# Reading a nanobody interface, one mutation at a time

The target is a DUF306 domain-containing protein from the bacterium Mucispirillum.

Target sequence: MKKLILSAVLLSLFIFGCKAGNMEEVINKKEYRLATNPKITIGFDNGSVFGSSGVNSYTGSYSIKNGSITFGNMGSTMMMGLEEDMDNETKYLSSLKESLPVKLDKDNNLLIGEYLFIPREK

Starting nanobody, numbered sequentially from its first residue: QVQLQESGGGLVQPGGSLRLSCAASGSSISILSMGWYRQAPGKQRELVAAIYPNGSTDYADSVKGRFTISRDNAKNTVYLQMNSLKPEDTAVYYCTAKDFGRPPYYWGQGTQVTVSS

Backbone model:
Amino acid sequence: MKKLILSAVLLSLFIFGCKAGNMEEVINKKEYRLATNPKITIGFDNGSVFGSSGVNSYTGSYSIKNGSITFGNMGSTMMMGLEEDMDNETKYLSSLKESLPVKLDKDNNLLIGEYLFIPREK
Amino acid sequence: QVQLQESGGGLVQPGGSLRLSCAASGSSISILSMGWYRQAPGKQRELVAAIYPNGSTDYADSVKGRFTISRDNAKNTVYLQMNSLKPEDTAVYYCTAKDFGRPPYYWGQGTQVTVSS
């Protein structure tokens, strides 16, 4: 019952503001923090992706096609840290192995799969 | 796949020493980050010491000056020399490994260290 009412409202909000063809230009040279864990970040620079996975820094390549983002050539540093952070890092980096839907909302937040990334203020 | 087996735990008096060993298989430790974690009853596992491929090390503040991590690449084994042991060092000690660019950390099964008079 709540899901049906919310889905109608959420659908109209999600349709507003998303553009597949210009996504790469909009996110280029920008950095974001994960809303649920600000130790995790993602940034984009001319076909490269980079960030913090909580314990380590990571880099790779990305491409956007048909509303989905795909990551490749992923590498990271090899530091050890708090076990909770290592667990969260492992979950995050493992999720990037799949092609994921990517969208911008009307507030310029970046949704990748189920990860909501908030623009990082510079 | 990296497999890790700890040994060298036991019962020791306060002020005593123990040396823990971690034998690795499935990969050369020369290309891994290796570490020791410990878990006291009712607490989360905490990092004790790490040694990285370039030979640099990290230590928890609580063990600096008392514990030394080292490795023997020929034996594919990492060591934790524990000196000046205190009751608060009582824990299960786990060997841990991280491979380059790979998500999972690898864990041994643990070895018990008990410091009691």

Every structure and every binding outcome below comes from models scoring modelled interfaces, not from an experiment.

## 1. p.Tyr105Gln

The first variant changes one residue in CDR3 of the starting nanobody, which serves as the template: p.Tyr105Gln. Predicted affinity is much lower, and the template stays as it is.

In the template, Tyr105 does several jobs at once. Its side chain hydrogen-bonds to the target's Asn56 and Glu89 and to the backbone of the target's Met79, while also resting against Met86. With glutamine, the model no longer settles on a trustworthy placement, so there are no new contacts to read. Glutamine is polar but has no aromatic ring, so it probably cannot replace both the hydrogen bonding and the broad contact with Met86.

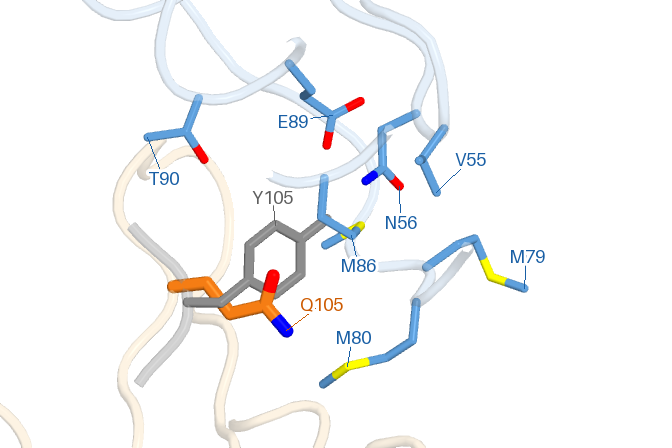
Close-up of p.Tyr105Gln near the target's Asn56, Met79, Met86 and Glu89, with the old side chain in gray, the new one in orange and target residues in blue. These views use one predicted model apiece and draw its polar contacts as dashes; only those that persist from model to model count as bonds in the text.

## 2. p.Phe100Asn

This variant carries p.Phe100Asn, also in CDR3. The model sees essentially no change in binding, so the template is kept.

Phe100 lies against the target's Met78, and Asn100 does the same in the new model. The swap trades a large aromatic side chain for a smaller polar one, yet the contact survives. That suggests this spot does not depend on an aromatic ring.

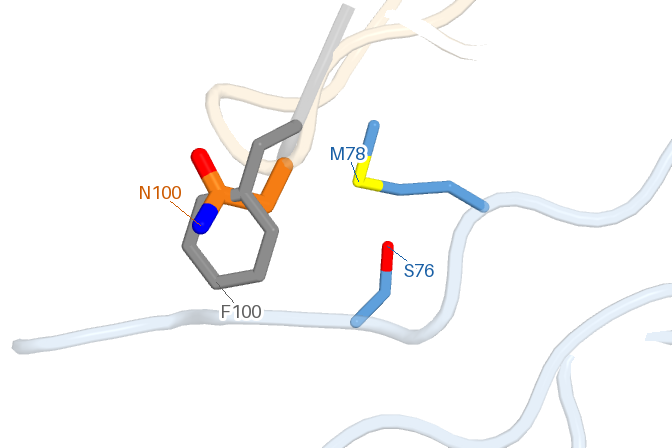
Close-up of p.Phe100Asn beside the target's Ser76 and Met78.

## 3. p.Gly35Pro with p.Asp99Trp

Two mutations arrive together here: p.Gly35Pro in CDR1 and p.Asp99Trp in CDR3. The pair is predicted to destabilize the complex strongly, and neither mutation is carried forward.

Neither original residue does much at the interface. Gly35 only grazes the target's Met80, and Asp99 only grazes Met78. The variant gives no reliable placement, so its contacts can't be compared. Proline is far more rigid than glycine and may disturb the loop, but tryptophan's bulk could matter just as much. The pair can't tell us which mutation is responsible.

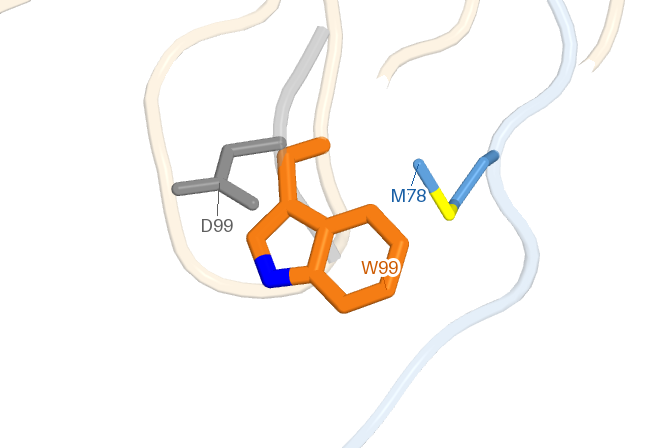
Close-up of p.Asp99Trp near the target's Met78, with the variant laid onto the template's pose.

## 4. p.Tyr52Phe

The next mutation is in CDR2: p.Tyr52Phe. It removes a single hydroxyl group and leaves the aromatic ring in place. By the model, this variant is far less likely to bind, and the template does not change.

Tyr52 rests against the target's Met79, and no hydrogen bond to the target is seen from its side chain. Phenylalanine should be able to make a similar greasy contact, yet the model loses confidence in where the binder sits. The listed contacts therefore don't explain the size of this loss. The hydroxyl seems to matter in some way they do not capture.

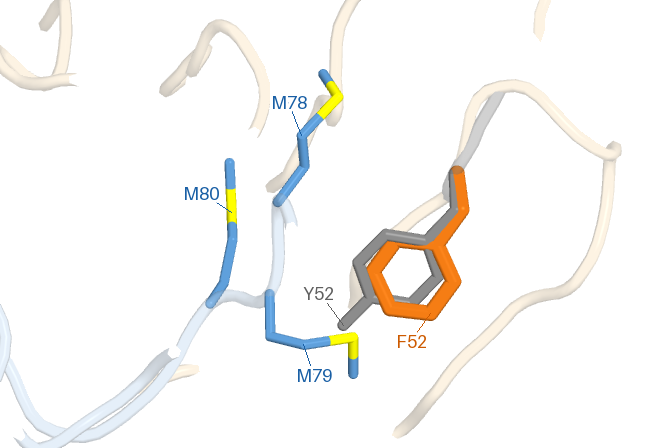
Close-up of p.Tyr52Phe near the target's Met78, Met79 and Met80, with the variant laid onto the template's pose.

## 5. p.Tyr105Ile

Position 105 comes up again, this time with a purely hydrophobic replacement: p.Tyr105Ile. The outcome is another large predicted loss, and Tyr105 stays.

The template's tyrosine bonds to the target's Asn56, Glu89 and the Met79 backbone and leans on Met86. Isoleucine could offer a hydrophobic surface to Met86, but its side chain cannot form hydrogen bonds. The model finds no dependable pose for it. Greasy character alone is probably not enough here, just as polarity alone was not enough with glutamine.

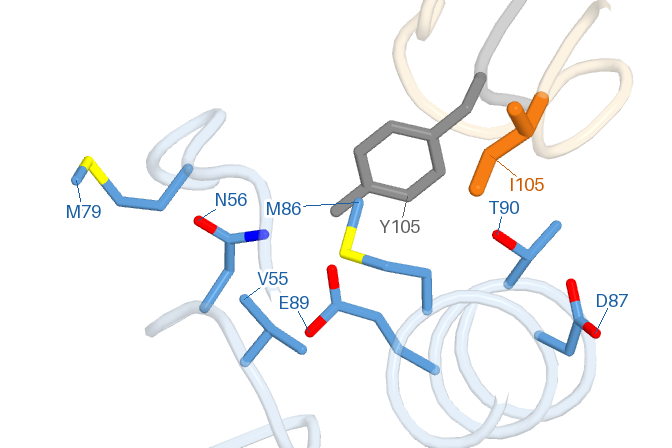
Close-up of p.Tyr105Ile near the target's Asn56, Met79, Met86 and Glu89.

## 6. p.Phe100Tyr

Here the CDR3 residue that tolerated asparagine becomes tyrosine: p.Phe100Tyr. Predicted affinity is about level with the template, which remains in place.

Tyr100 keeps the contact with the target's Met78 and adds one with Gly75. Elsewhere, the binder's Pro103 loses its backbone hydrogen bond to the target's Thr90 and its contact with Lys97. A small local gain set against losses nearby is consistent with a flat result, though the model does not prove that they cancel.

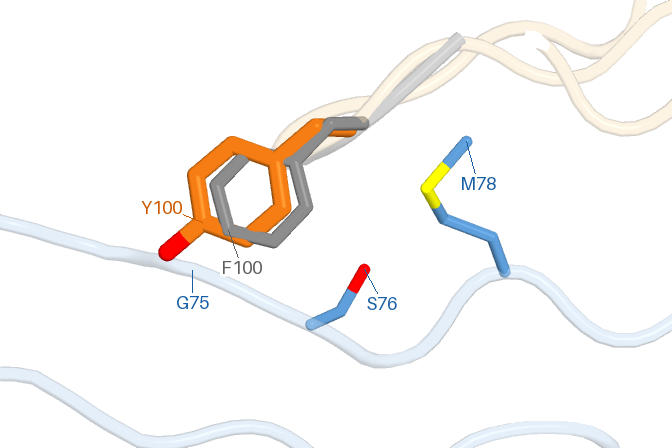
Close-up of p.Phe100Tyr beside the target's Gly75, Ser76 and Met78.

## 7. p.Gly35Ser with p.Phe100Lys

This variant pairs p.Gly35Ser in CDR1 with p.Phe100Lys in CDR3. Together they are predicted to destabilize the complex by a wide margin, so both are dropped.

In the template, Gly35 lies at the edge of contact with the target's Met80, while Phe100 rests on Met78. The variant has no reliable pose from which to read new contacts. Lysine puts a positive charge next to a hydrophobic methionine, which may be unfavorable. Still, Gly35 changed at the same time, so the blame can't be assigned.

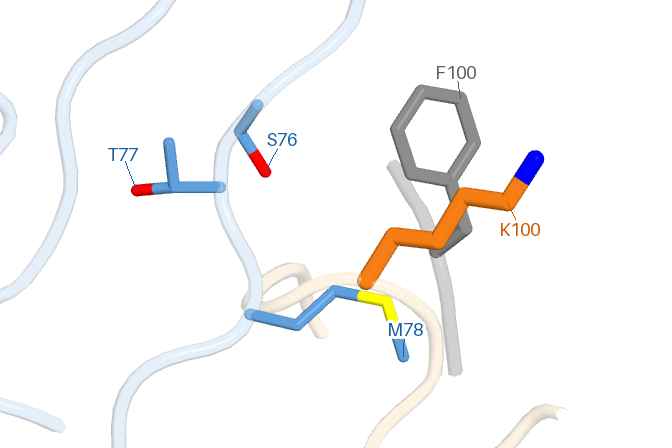
Close-up of p.Phe100Lys near the target's Ser76, Thr77 and Met78, with the variant laid onto the template's pose.

## 8. p.Tyr105Phe

p.Tyr105Phe is the most conservative change so far at this CDR3 position: the ring stays and the hydroxyl goes. The model still predicts a large loss, and the template keeps its tyrosine.

Phenylalanine could in principle still rest against the target's Met86. What its side chain cannot do is form the hydrogen bonds that Tyr105 makes to Asn56, Glu89 and the backbone of Met79. No trustworthy placement emerges. Since a ring without the hydroxyl also fails in the model, the hydrogen bonding is likely to be a real part of tyrosine's value.

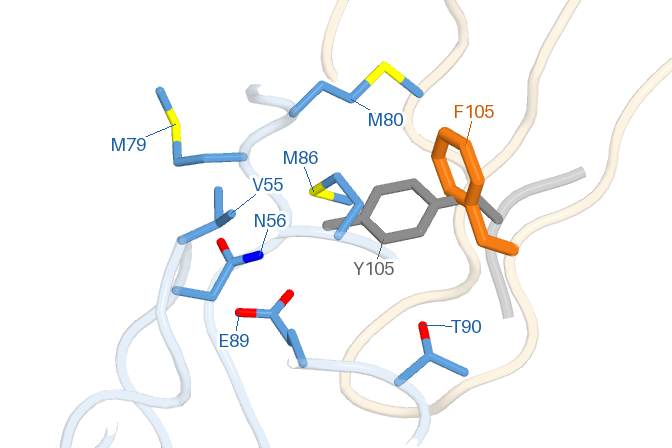
Close-up of p.Tyr105Phe near the target's Asn56, Met79, Met86 and Glu89.

## 9. p.Leu32Ile

p.Leu32Ile is a subtle exchange in CDR1, between two hydrophobic side chains of the same size but different shape. It brings a predicted gain, and Ile32 becomes part of the template.

The contacts say little about why. Leu32 makes only marginal contact with the target's Met78, and so does Ile32. Nothing in the modelled interface accounts for the improvement, so it is best taken as a computed preference without a clear cause.

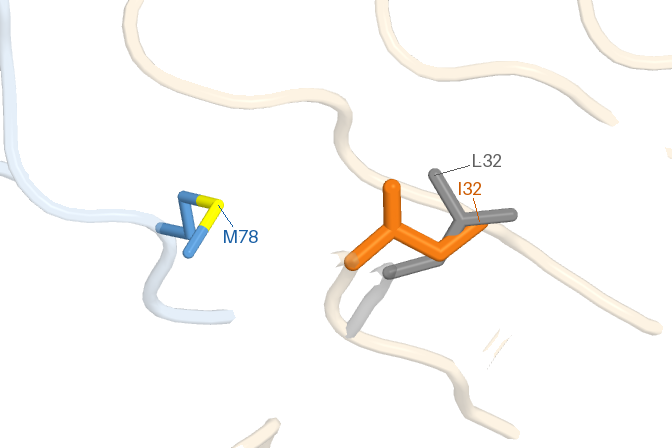
Close-up of p.Leu32Ile near the target's Met78.

## 10. p.Phe100Gln with p.Gly101Tyr

Two neighboring CDR3 residues change on the Ile32 template: p.Phe100Gln and p.Gly101Tyr. The pair is more likely to bind, by the model, and both mutations are carried forward.

Gln100 keeps the contact with the target's Met78 that Phe100 had, and its backbone now hydrogen-bonds to the backbone of Ser76. Gly101 had lightly touched Met74, Gly75 and Ser76; Tyr101 lightly touches only Met74. The new backbone bond may contribute to the gain. It does not come from the glutamine side chain, however, and the two mutations were not separated.

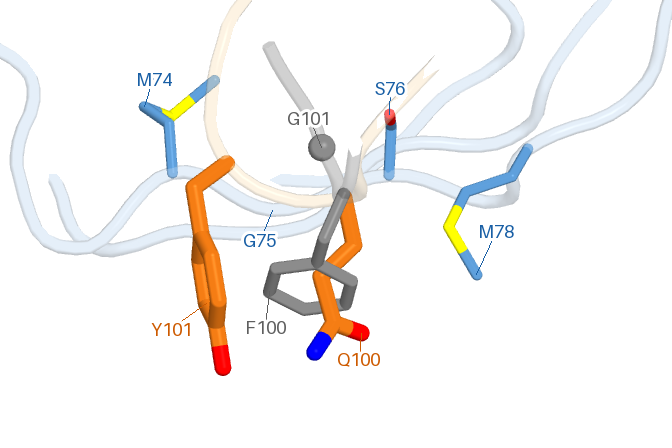
Close-up of p.Phe100Gln and p.Gly101Tyr near the target's Met74, Gly75, Ser76 and Met78.

## 11. p.Pro103Trp with p.Pro104Ser

Two adjacent prolines in CDR3 are replaced: p.Pro103Trp and p.Pro104Ser. Predicted affinity is roughly unchanged, and the template keeps both prolines.

Pro103 sits against the target's Leu93, Ser94 and Lys97, and its backbone hydrogen-bonds to Thr90. Trp103 preserves all of this and reaches Met74 and Gly75 as well. Residue 104 stays at the margin, lightly touching Thr90 whether it is proline or serine. The larger tryptophan gains contact without a matching predicted benefit, a reminder that more contact surface need not mean tighter predicted binding.

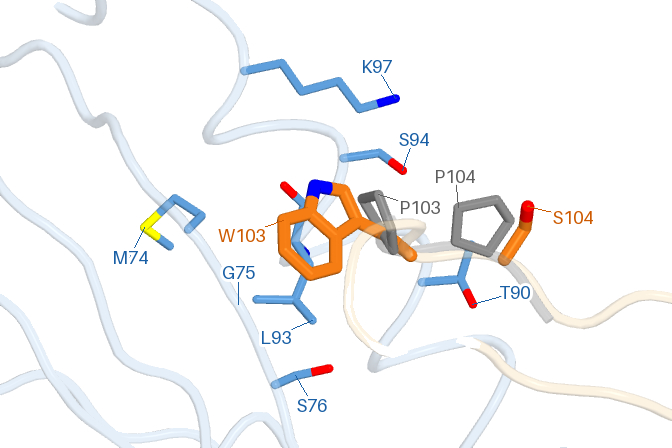
Close-up of p.Pro103Trp and p.Pro104Ser near the target's Met74, Thr90, Leu93, Ser94 and Lys97.

## 12. p.Ser33Lys

In CDR1, p.Ser33Lys replaces a small polar residue with a long, positively charged one. It is predicted to destabilize the complex severely, and Ser33 is retained.

In the template, the Ser33 side chain hydrogen-bonds to the backbone of the target's Met78 and rests against that same residue. With lysine, the whole binder adopts a different pose, and Lys33 has only a glancing contact with Gly54. The likely reason is that a long, charged side chain does not fit where a small one sat close to Met78.

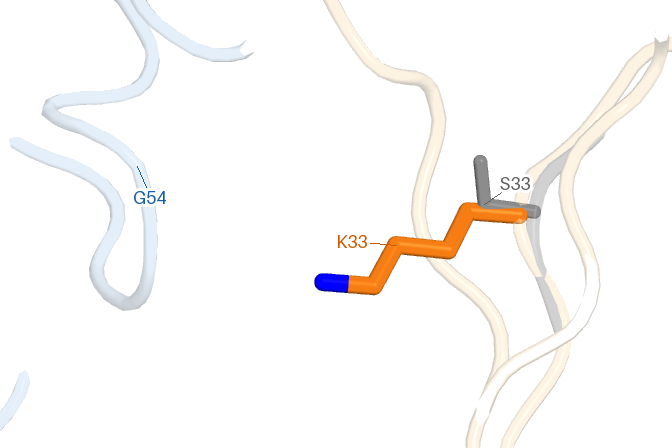
Close-up of p.Ser33Lys near the target's Gly54, with the old binder laid onto the new pose.

## 13. p.Pro104Ser

Now p.Pro104Ser is tested alone, with Pro103 left intact. This gives a large predicted gain, and Ser104 joins the template.

Pro104 had only skimmed the target's Thr90, whereas Ser104 sits firmly against it. One contact is given up elsewhere: Tyr105 no longer hydrogen-bonds to Glu89, though it keeps its bonds to Asn56 and the Met79 backbone. A small polar serine plausibly suits the polar threonine, but one improved contact hardly explains so large an effect.

The comparison with the previous proline variant is useful. Serine at 104 helps greatly by itself but not alongside Trp103, which implies that the tryptophan offsets the benefit in the model.

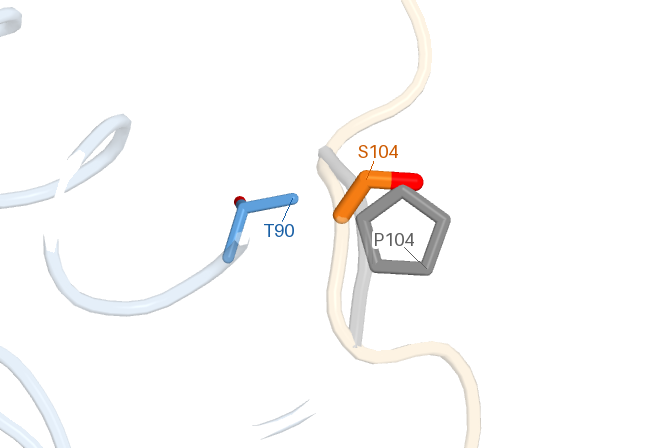
Close-up of p.Pro104Ser beside the target's Thr90.

## 14. p.Thr96Asn with p.Pro103Thr

Two more CDR3 mutations are combined: p.Thr96Asn and p.Pro103Thr. Predicted affinity is much lower, and the template is unchanged.

On paper, the local contacts look healthy. Asn96 still rests against the target's Met80, as Thr96 did. Thr103 keeps the backbone hydrogen bond to Thr90 and the contacts with Leu93, Ser94 and Lys97, and adds a hydrogen bond to Ser94. The only listed loss is the contact between the binder's Tyr37 and the target's Met80. That seems too little to explain the drop, and the pair does not show which mutation causes it.

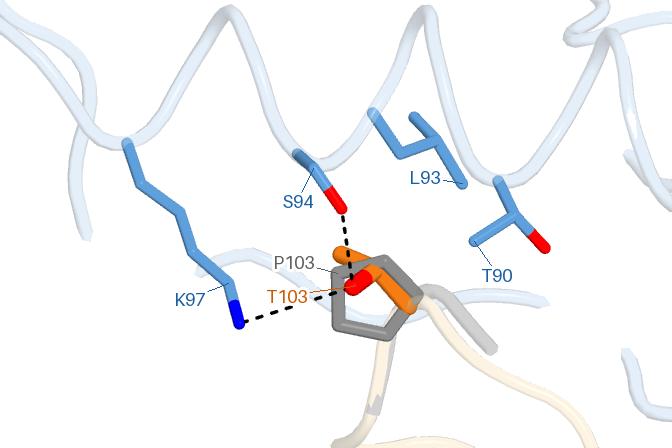
Close-up of p.Pro103Thr near the target's Thr90, Leu93, Ser94 and Lys97.

## 15. p.Tyr105Gly

p.Tyr105Gly strips the side chain from position 105 altogether. The variant is less likely to bind, by the model, and Tyr105 remains.

The template's tyrosine bonds to the target's Asn56 and the Met79 backbone and rests on Met80 and Met86. Gly105 holds no lasting contact with the target. The effects spread to other binder residues: Tyr37 loses its contacts with Met80 and Met86, and Lys98 loses its hydrogen bond to Ser76. Lys98 does move onto Met86, and Pro103 settles against Thr90, but these gains don't make up the predicted deficit. The simplest inference is that glycine has no side chain to do tyrosine's work.

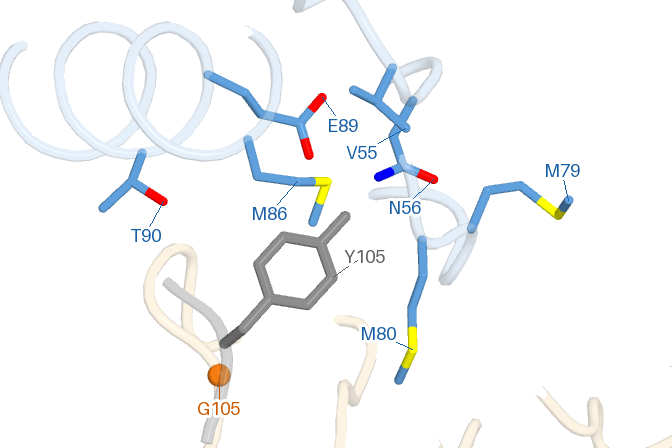
Close-up of p.Tyr105Gly near the target's Asn56, Met79, Met80 and Met86.

## 16. p.Lys98Val

In CDR3, p.Lys98Val exchanges a long charged side chain for a short hydrophobic one. The model predicts a large loss, so Lys98 stays in the template.

Lys98 hydrogen-bonds to the target's Ser76 and rests along Met78. Val98 keeps the Met78 contact, but its side chain cannot form a hydrogen bond. Tyr105 regains its bond to Glu89, while contacts disappear between Ala50 and Met80, Pro103 and Ser94, and Ser104 and Thr90. Losing lysine's polar reach toward Ser76 probably contributes to the drop.

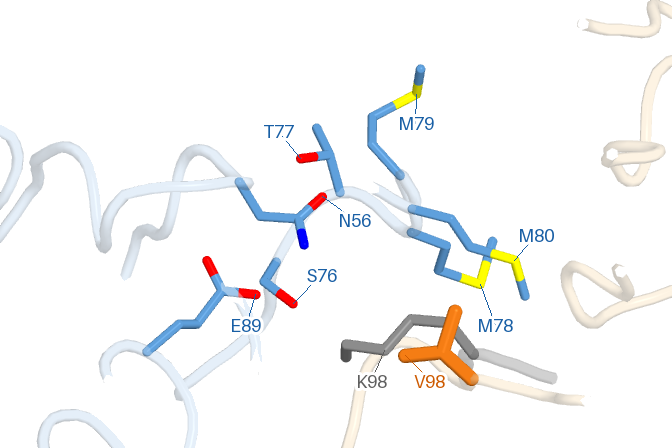
Close-up of p.Lys98Val near the target's Ser76, Met78, Met80 and Glu89.

## 17. p.Ser33Ile with p.Gly35Asn

The last variant combines two CDR1 mutations: p.Ser33Ile and p.Gly35Asn. Predicted affinity is lower, and neither mutation is kept.

The template's Ser33 hydrogen-bonds to the Met78 backbone and rests against Met78, while Gly35 lightly touches Met80. In the variant, the binder shifts to another pose, and neither Ile33 nor Asn35 keeps a stable contact with the target. Isoleucine's side chain cannot supply serine's hydrogen bond, which may be part of the problem, but the contribution of Asn35 remains unknown.

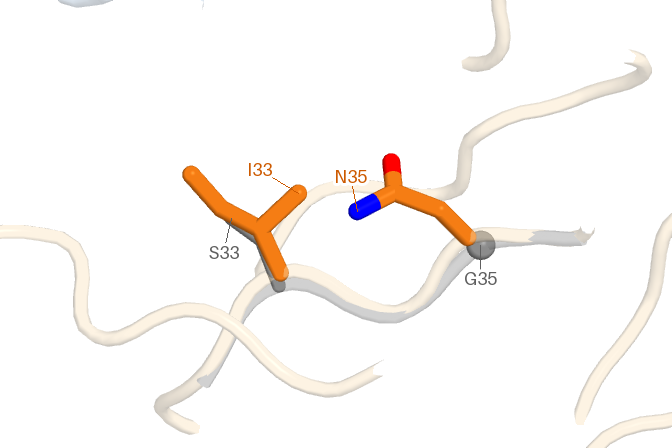
Close-up of p.Ser33Ile and p.Gly35Asn, with the old binder laid onto the new pose and no target residue close enough to be drawn.

## The final design

The best design overall is the variant from section 13. It carries p.Leu32Ile, p.Phe100Gln, p.Gly101Tyr and p.Pro104Ser, and its predicted affinity is far higher than that of the starting nanobody.

Final nanobody sequence: QVQLQESGGGLVQPGGSLRLSCAASGSSISIISMGWYRQAPGKQRELVAAIYPNGSTDYADSVKGRFTISRDNAKNTVYLQMNSLKPEDTAVYYCTAKDQYRPSYYWGQGTQVTVSS

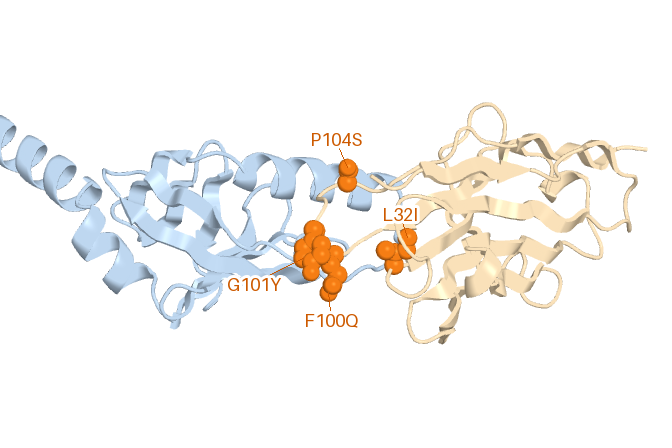
The whole final complex, with the target in pale blue, the binder in pale orange and the side chains that differ from the start as orange spheres.

## What this target wants from a binder

The modelled interface centers on the target's methionine-rich loop, Met78 to Met80, with Met86 and the helix from Thr90 to Lys97 alongside. The predictions favor side chains that can rest against methionine while also reaching nearby hydrogen-bonding groups.

Position 105 shows this most clearly. It favors tyrosine, with both ring and hydroxyl: glutamine, isoleucine, phenylalanine and glycine all lose predicted affinity. Tyr52 is also worth keeping, since even phenylalanine is predicted to be much worse, for reasons the contacts leave open. At position 98, lysine is favored over valine, probably because it can bond to Ser76 as well as rest on Met78.

Position 33 wants a small polar residue. Serine suits it, lysine does not, and isoleucine was tried only together with a change at Gly35. Every variant that replaced Gly35 did worse, but always with a second mutation, so keeping the glycine is cautious advice rather than an isolated finding.

Position 100 is more forgiving. Asparagine and tyrosine match phenylalanine, and glutamine belongs to a favorable pair with Tyr101. Lysine appeared only in a losing pair, so it is a doubtful choice. Serine is strongly favored at 104, next to an unchanged Pro103. Tryptophan at 103 seems to cancel that benefit, and threonine there is unresolved because Thr96 changed with it. Isoleucine at 32 is a modelled improvement without a visible cause.

Some contacts were never tested by mutation, including the salt bridge from the binder's Arg45 to the target's Glu83 and the contacts of Tyr37, Leu47 and Trp107 with the target's methionines. They are sensible to preserve, but their importance is still an assumption.